The target is ferrous iron transport protein A from Eubacteriales: MMAYDEKRGMEMEINLDRLMPGFHGVVTSVNTDEMLRLRLRDFGLVTGTKVTVRYKSPDGGVTALELRGTVVALRTCELRKIRVRLI

Starting nanobody, numbered sequentially along the chain: QVQLVESGGGLVQAGGSLRLSCAASGSTSSIRIVGWYRQAPGKERELVAAINARGGNSYYADSVKGRFTISRDNAKNTVYLQMNSLKPEDTAVYYCAARRIGTRGLYWGQGTQVTVSS

This is the structural model for those sequences.
């Protein structure tokens, strides 16, 4: 039995507001308020979407996300209820 | 195959420092992400830090940010966790974990105990 485990839980998942430039993620859940969730859906930010952080503002308050061929700038605090798996 | 071996754990007084090492062997060029998890008695395993094998920024859990630093030495195929300003709450078994390109699963080390006394 190898020390490799595809089952359960430990997928190196973090909140999207914590994703930094140099990391890529796949969205695993979006648990924001309904109004924001619908807007994020319009940009394609849904479960299964690959995202990359393009940059963060100097104070860290704005995160530029690259997804589905576009770049969307969002307030970093709006991303805390979105989960991503690091890839 | 990837094999991970942790070292550097031990007993330390609060406020002290330890440096954990995670040495990787086998098909190490296929490793994309390396992370450190910890598990305290009676608690779920939690991700405390992660680093991309190709460089770039690092992830830290809020509970360790500013105190722990993850780094890598590609020549030695080793990832480090420098733990400063240790607290009794940091007491746990620390595990190194790695993900290979194209897989969802993680390879795990056997763990190293860190005990922080007050």
């Amino acid at each position: 039995m190898m020390a490799y485990d595809e089952k359960r839980g430990m997928e190196m998942e973090i909140n999207l507001d914590r994703l930094m430039p140099g990391f890529h993620g796949v969205v695993t859940s979006v648990n924001t308020d309904e109004m924001l969730r619908l807007r994020l859906r319009d940009f394609g930010l849904v479960t299964g979407t690959k995202v990359t952080v393009r940059y963060k503002s100097p104070d860290g308050g704005v995160t530029a996300l690259e997804l589905r061929g576009t770049v969307v700038a969002l307030r970093t605090c709006e991303l805390r209820k979105i989960r991503v798996r690091l890839i | 195959q990837v094999q991970l071996v942790e070292s550097g754990g031990g007993l330390v007084q609060a406020g002290g420092s330890l440096r954990l090492s995670c040495a990787a062997s086998g098909s190490t060029s296929s490793i994309r992400i390396v992370g450190w998890y910890r598990q305290a008695p009676g608690k779920e395993r939690e991700l405390v830090a992660a680093i991309n094998a190709r460089g770039g920024n690092s992830y830290y859990a809020d509970s360790v940010k500013g105190r722990f630093t993850i780094s890598r030495d590609n020549a030695k195929n080793t990832v480090y966790l420098q733990m400063n300003s240790l607290k009794p709450e940091d007491t746990a078994v620390y595990y190194c974990a790695a993900r290979r390109i194209g897989t969802r699963g993680l390879y795990w080390g056997q763990g190293t105990q860190v005990t922080v006394s007050s």

All structures and binding effects below were predicted by computer, not measured.

The first candidate was A50Y/Y59L, in the binder's CDR2. Ala50 grazed the target's Phe23 and Leu86, and Tyr59 rested against its Ile14 and Arg18. Predicted binding was reduced, and the starting design remained the incumbent. The complex could not be modelled reliably; crowding at 50 or loss of the ring at 59 could have been responsible.

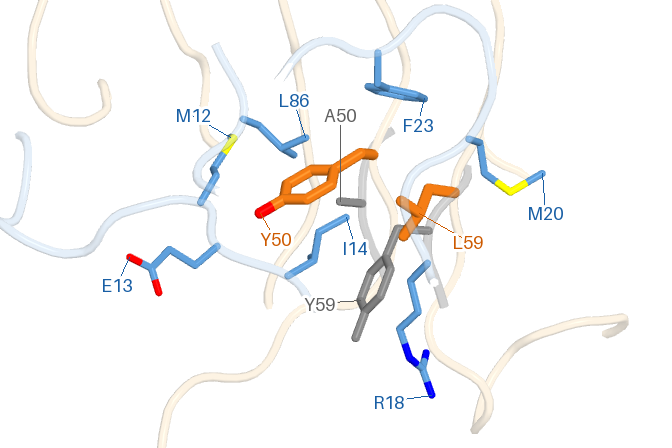
Y59L/A50Y near target Ile14, Arg18, Phe23 and Leu86, with old side chains in gray, new ones in orange and target residues in blue. Dashes in these pictures mark polar contacts in a single prediction; the discussion ignores those that don't recur across predictions.

R99E reversed a charge in CDR3, where Arg99 hydrogen-bonded to the target backbone at Glu11 and Leu86 and lay against Arg85 despite their like charges. The edit was predicted to weaken binding greatly. No dependable pose emerged. Glutamate cannot donate hydrogen bonds to backbone carbonyls, which probably mattered more than complementing Arg85.

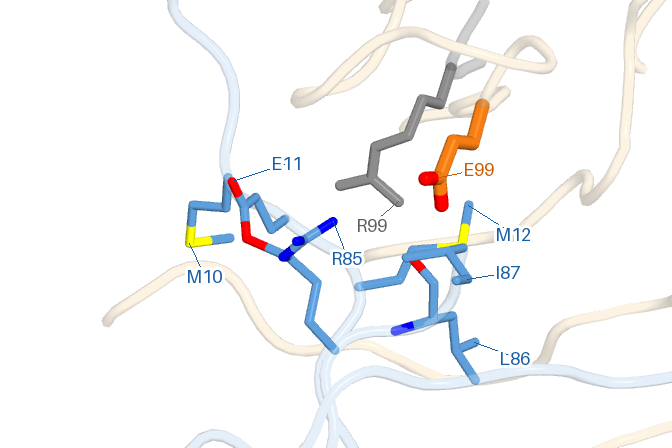
R99E with target Glu11, Arg85 and Leu86.

Y59R/R104K replaced the tyrosine covering target Ile14 and Arg18, along with a CDR3 arginine that formed a salt bridge to target Glu11 and sat near Arg85. Predicted binding fell sharply. The nanobody's placement became uncertain. A positive charge at 59 might have repelled Arg18, though the lysine was not tested separately.

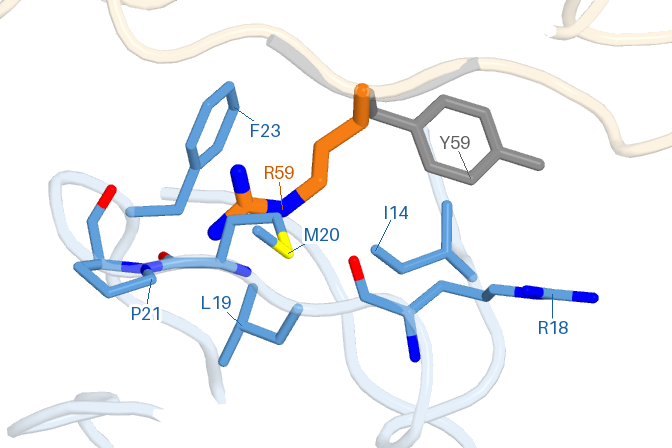
Y59R, laid onto the earlier design's pose, with target Ile14, Arg18 and Phe23.

In G35Y/I51L, the old residues were marginal contacts: Gly35 of CDR1 with target Met12, and Ile51 of CDR2 with Phe23. The pair was expected to hurt badly. It yielded no trustworthy complex, perhaps because a tyrosine could not fit where glycine had left room for Met12.

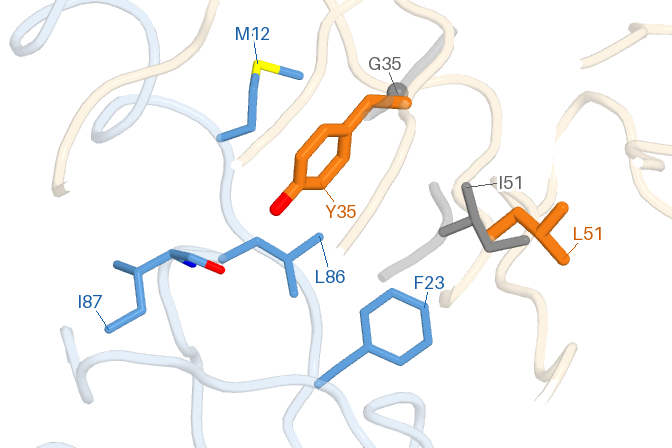
G35Y/I51L with target Met12 and Phe23.

N57G removed a CDR2 side chain that hydrogen-bonded to the backbone of target Pro21. Predicted binding improved, and this candidate became the incumbent. Gly57 only skimmed Pro21, Gly22 and Phe23, and binder Leu47 lost its contact with Met12. The contacts did not explain the gain, though glycine may have let the loop turn more easily.

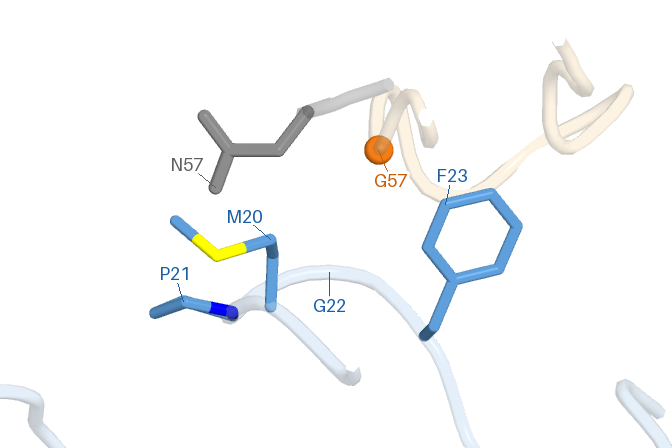
N57G beside target Pro21, Gly22 and Phe23.

Next came I33V/S58T. Ile33 in CDR1 sat against the target's hydrophobic Met12, Phe23, Leu86 and Ile87, while Ser58 in CDR2 brushed Met20 and Phe23. Together the edits were predicted to strengthen binding, and both were carried forward. The new residues kept the same partners, while binder Leu47 regained Met12 and Ala50 settled against Phe23. This suggested a snugger fit, without showing which edit produced it.

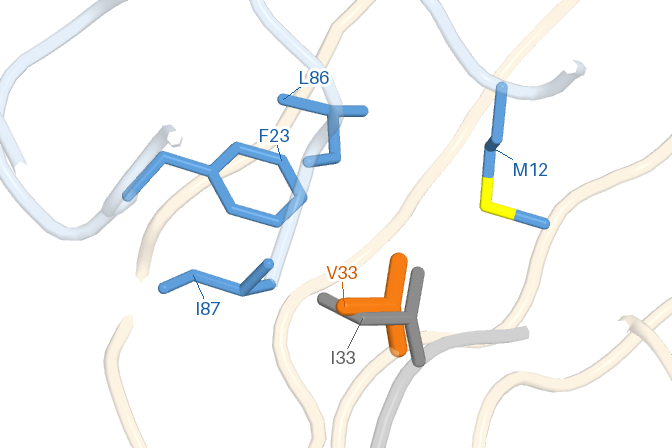
I33V with target Met12, Phe23, Leu86 and Ile87.

A50R put a long, charged side chain in place of the alanine now touching target Phe23. A large loss of binding was predicted. No reliable pose was found, and as with the earlier tyrosine, the likely problem was too much bulk in a tight hydrophobic spot.

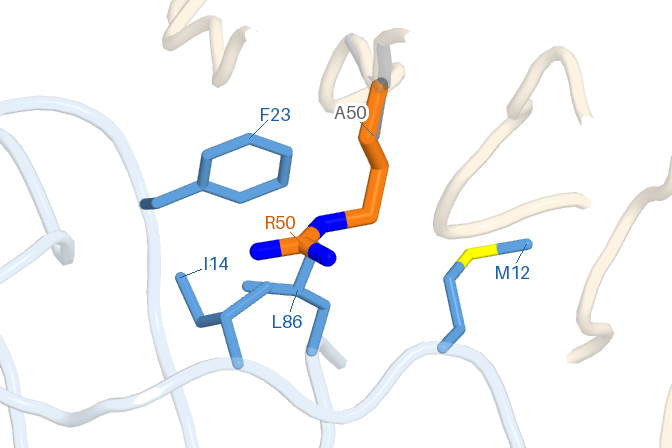
A50R, laid onto the earlier design's pose, with target Met12, Ile14, Phe23 and Leu86.

L106E/Y107W changed the end of CDR3. Leu106 lay against target Glu11 and Met12 and shared a backbone hydrogen bond with Asp5; Tyr107 leaned on Tyr4. Predicted binding was much reduced. Yet Glu106 kept those contacts and added a hydrogen bond to the Met12 backbone, and Trp107 reached Met2 as well as Tyr4, although binder Ala50 left Phe23. Placing a carboxylate between acidic Glu11 and nonpolar Met12 may have cost more than the additions returned.

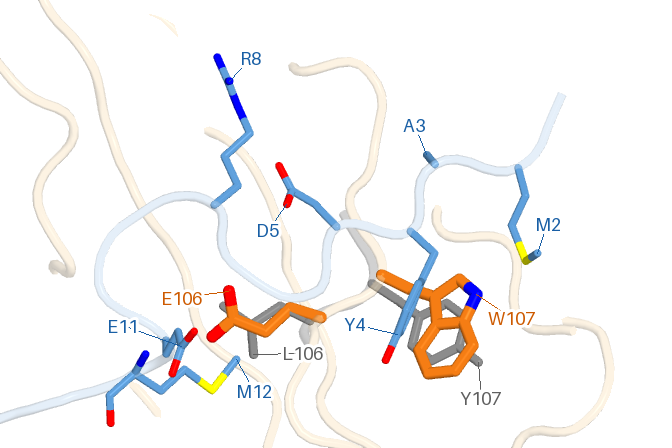
L106E/Y107W with target Met2, Tyr4, Asp5, Glu11 and Met12.

G55F/T103W enlarged Gly55 in CDR2 and Thr103 in CDR3, which had faint contacts with target Gly22 and Tyr4, respectively. Predicted binding was essentially unchanged, so the incumbent stayed. Phe55 covered Gly22 and His24, Trp103 met Tyr4, and binder Asn52 gained a hydrogen bond to the Ile87 backbone. Extra contact at these edges apparently added little.

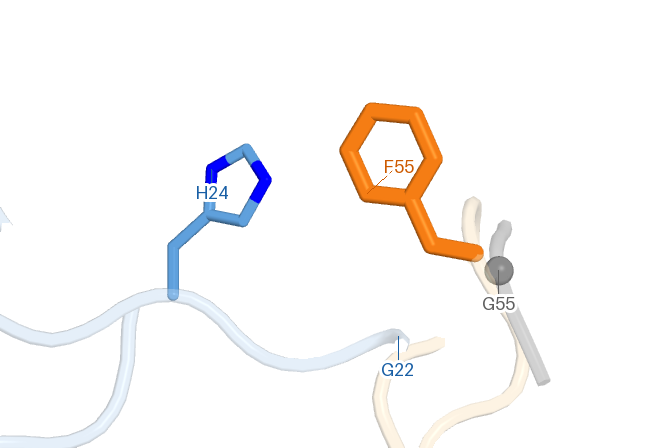
G55F with target Gly22 and His24.

T58S/Y59F took a methyl from Thr58, which grazed target Met20 and Phe23, and a hydroxyl from Tyr59, which lay on Ile14 and Arg18. The candidate was predicted to weaken binding. Both positions kept their partners, but binder Ala50 no longer pressed on Phe23. Thr58 may have supported that contact, though the missing hydroxyl could also have mattered.

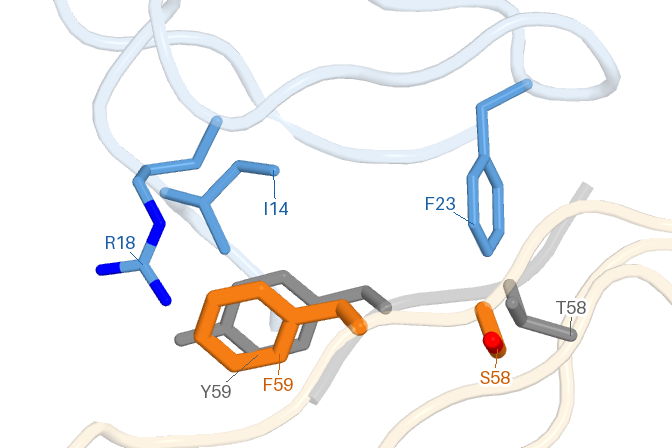
Y59F/T58S with target Ile14, Arg18 and Phe23.

A50Y/R104F introduced aromatic rings at Ala50, against target Phe23, and at Arg104, which in the incumbent lay along target Arg85. Binding was expected to suffer heavily. The pose could not be determined with confidence, as with every enlargement of Ala50. That made Tyr50 the likelier cause, without clearing Phe104.

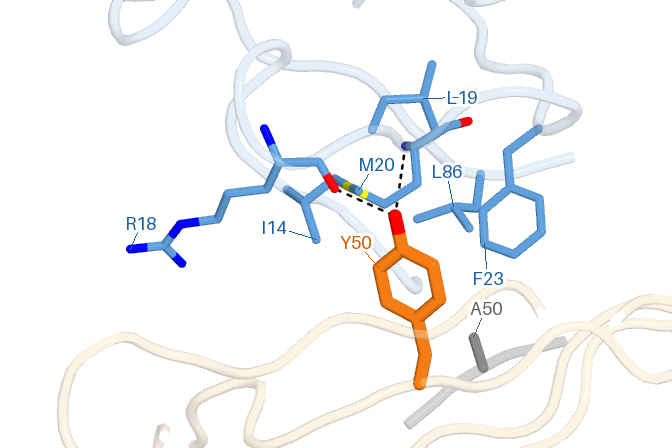
A50Y with target Ile14, Phe23 and Leu86.

T103E placed an acid where the binder's threonine brushed target Tyr4. It made no appreciable difference to predicted binding and was not kept. Glu103 found no lasting partner and was probably exposed to solvent. Elsewhere, binder Asn52 gained a hydrogen bond to the Ile87 backbone, and Leu106 lost its bond to Asp5.

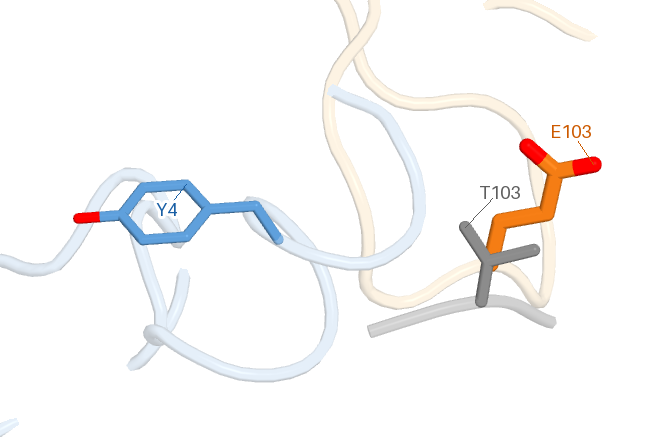
T103E near target Tyr4.

I51V/Y107I trimmed Ile51, at the fringe of target Phe23, and removed the ring resting on target Tyr4. Predicted binding stayed about level, and the incumbent stood. Val51 still skimmed Phe23, but Ile107 made no consistent contact, and the backbone hydrogen bonds from binder Gly105 and Leu106 to Tyr4 and Asp5 disappeared. The target's N-terminal stretch therefore seemed to contribute little.

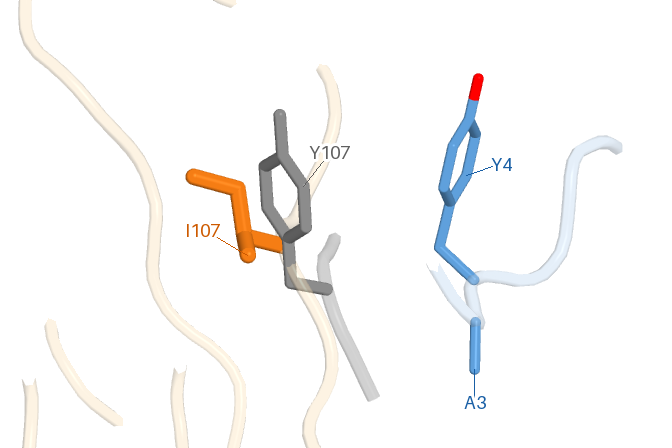
Y107I with target Ala3 and Tyr4.

T58A shortened the threonine lying lightly against target Met20 and Phe23. This edit was expected to hurt. Ala58 retained those faint contacts, but binder Val33 and Ala50 both lost their packing with Phe23. In line with the serine candidates, the branched threonine appeared to act indirectly, holding its neighbours against that ring.

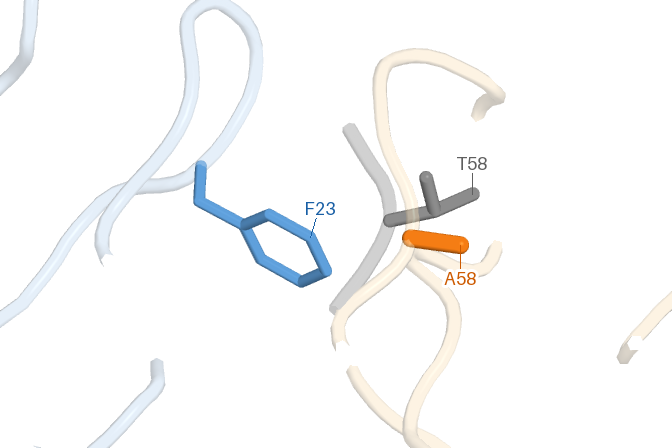
T58A near target Phe23.

G56P/R104P put prolines into CDR2 and CDR3. Gly56 had grazed target Gly22, and Arg104 had lain against the like-charged Arg85. Predicted binding was improved, making this the new incumbent. Pro56 brushed Pro21, Gly22 and Phe23, while Pro104 only skimmed Arg85. Binder Arg99 gained contact with Ile87, and Ala50 lost Phe23, so that contact was evidently not essential. Stiffer loops or relief of charge repulsion could have explained the gain.

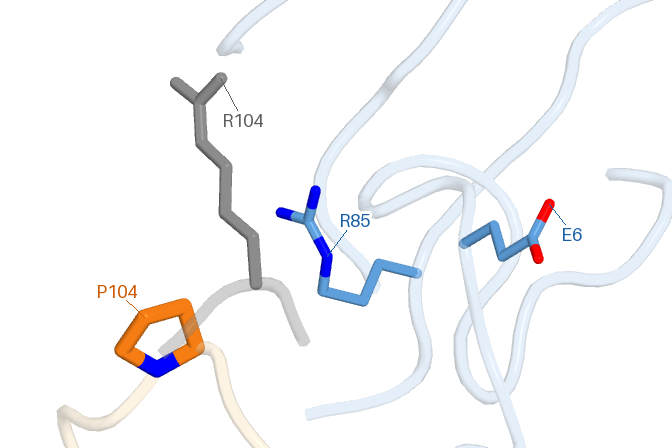
R104P with target Glu6 and Arg85.

P104R restored arginine in place of the proline bordering target Arg85. Predicted binding hardly moved, and Pro104 was retained. The arginine made only glancing contacts with Tyr4, Glu6, Gly9 and Met10. Since this reversal cost little, the preceding gain probably came mainly from Pro56.

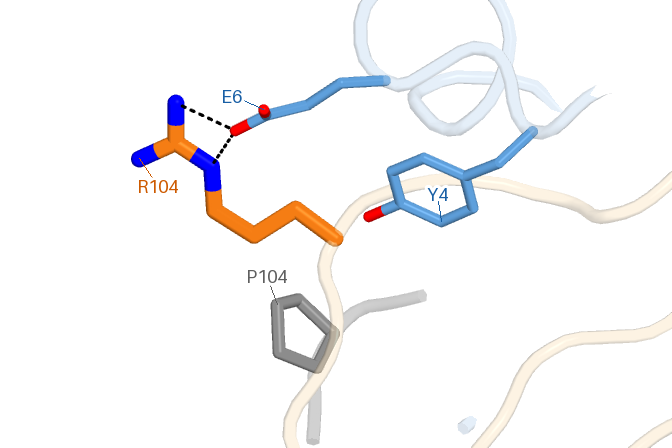
P104R with target Tyr4 and Glu6.

V34T/P56G altered Val34 in CDR1, in slight contact with target Met12, and Pro56, alongside target Pro21, Gly22 and Phe23. The prediction was for weaker binding. Thr34 still brushed Met12, and Gly56 reached only Gly22. Binder Asn52 traded its hydrogen bond to the Gly22 backbone for one to Ile87, and Arg99 lost Ile87. This fitted the idea that proline shaped CDR2, though a cost from the polar Thr34 could not be excluded.

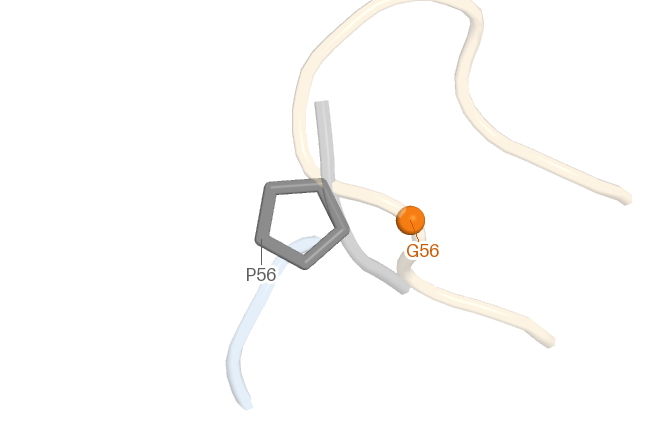
P56G, with the old binder laid onto the new pose and no target residue near enough to draw.

T103E/P104R combined edits at Thr103, by then without a regular target partner, and Pro104, at the edge of target Arg85. Predicted binding was about the same, and neither was adopted. Glu103 grazed Tyr4, Arg104 sat near the like-charged Arg85, and binder Val33 lost Ile87. As with the separate edits, this part of CDR3 appeared tolerant.

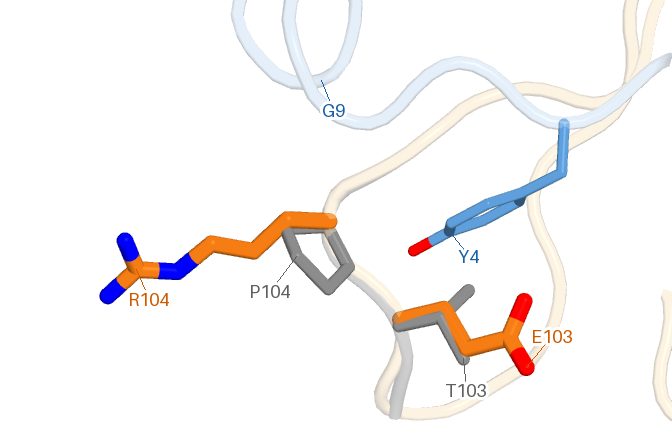
P104R/T103E with target Tyr4 and Gly9, the old binder laid onto the new pose.

The best design carried I33V/G56P/N57G/S58T/R104P. It had a confidently modelled interface and was predicted to bind far better than the starting nanobody.

Final sequence: QVQLVESGGGLVQAGGSLRLSCAASGSTSSIRVVGWYRQAPGKERELVAAINARGPGTYYADSVKGRFTISRDNAKNTVYLQMNSLKPEDTAVYYCAARRIGTPGLYWGQGTQVTVSS

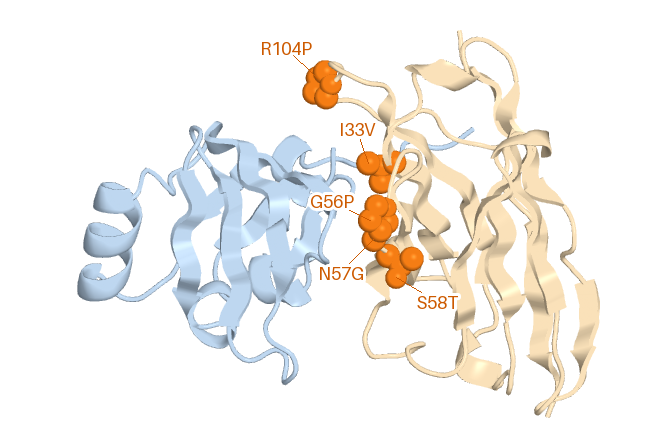
The whole final complex, with the target in pale blue, the binder in pale orange and side chains that differ from the start as orange spheres.

For this target, the predictions favored a close hydrophobic fit around its Met12, Phe23, Leu86 and Ile87. The binder's compact Val33 touched this whole patch, with Tyr37, Leu47 and Leu106 flanking Met12. Polar anchors went largely to the target backbone: Arg99 to Glu11 and Leu86, Tyr37 to Met12, Asn52 to Gly22 and Tyr60 to Arg18. Binder Tyr59 covered Ile14 and Arg18, and Asp62 formed a salt bridge with Arg18. Of these anchors, only Arg99 was tested alone. In CDR2, the predictions preferred proline, glycine and threonine at 56 to 58, probably for the shape they gave the loop.

The clearest things to avoid were bulk at binder position 50 and an acid at 99. Paired edits also argued, less firmly, against a large residue at 35, an acid at 106 and replacing Tyr59. Added contact at 55 and 103 brought no predicted benefit, and the grip on the target's N-terminal stretch appeared dispensable.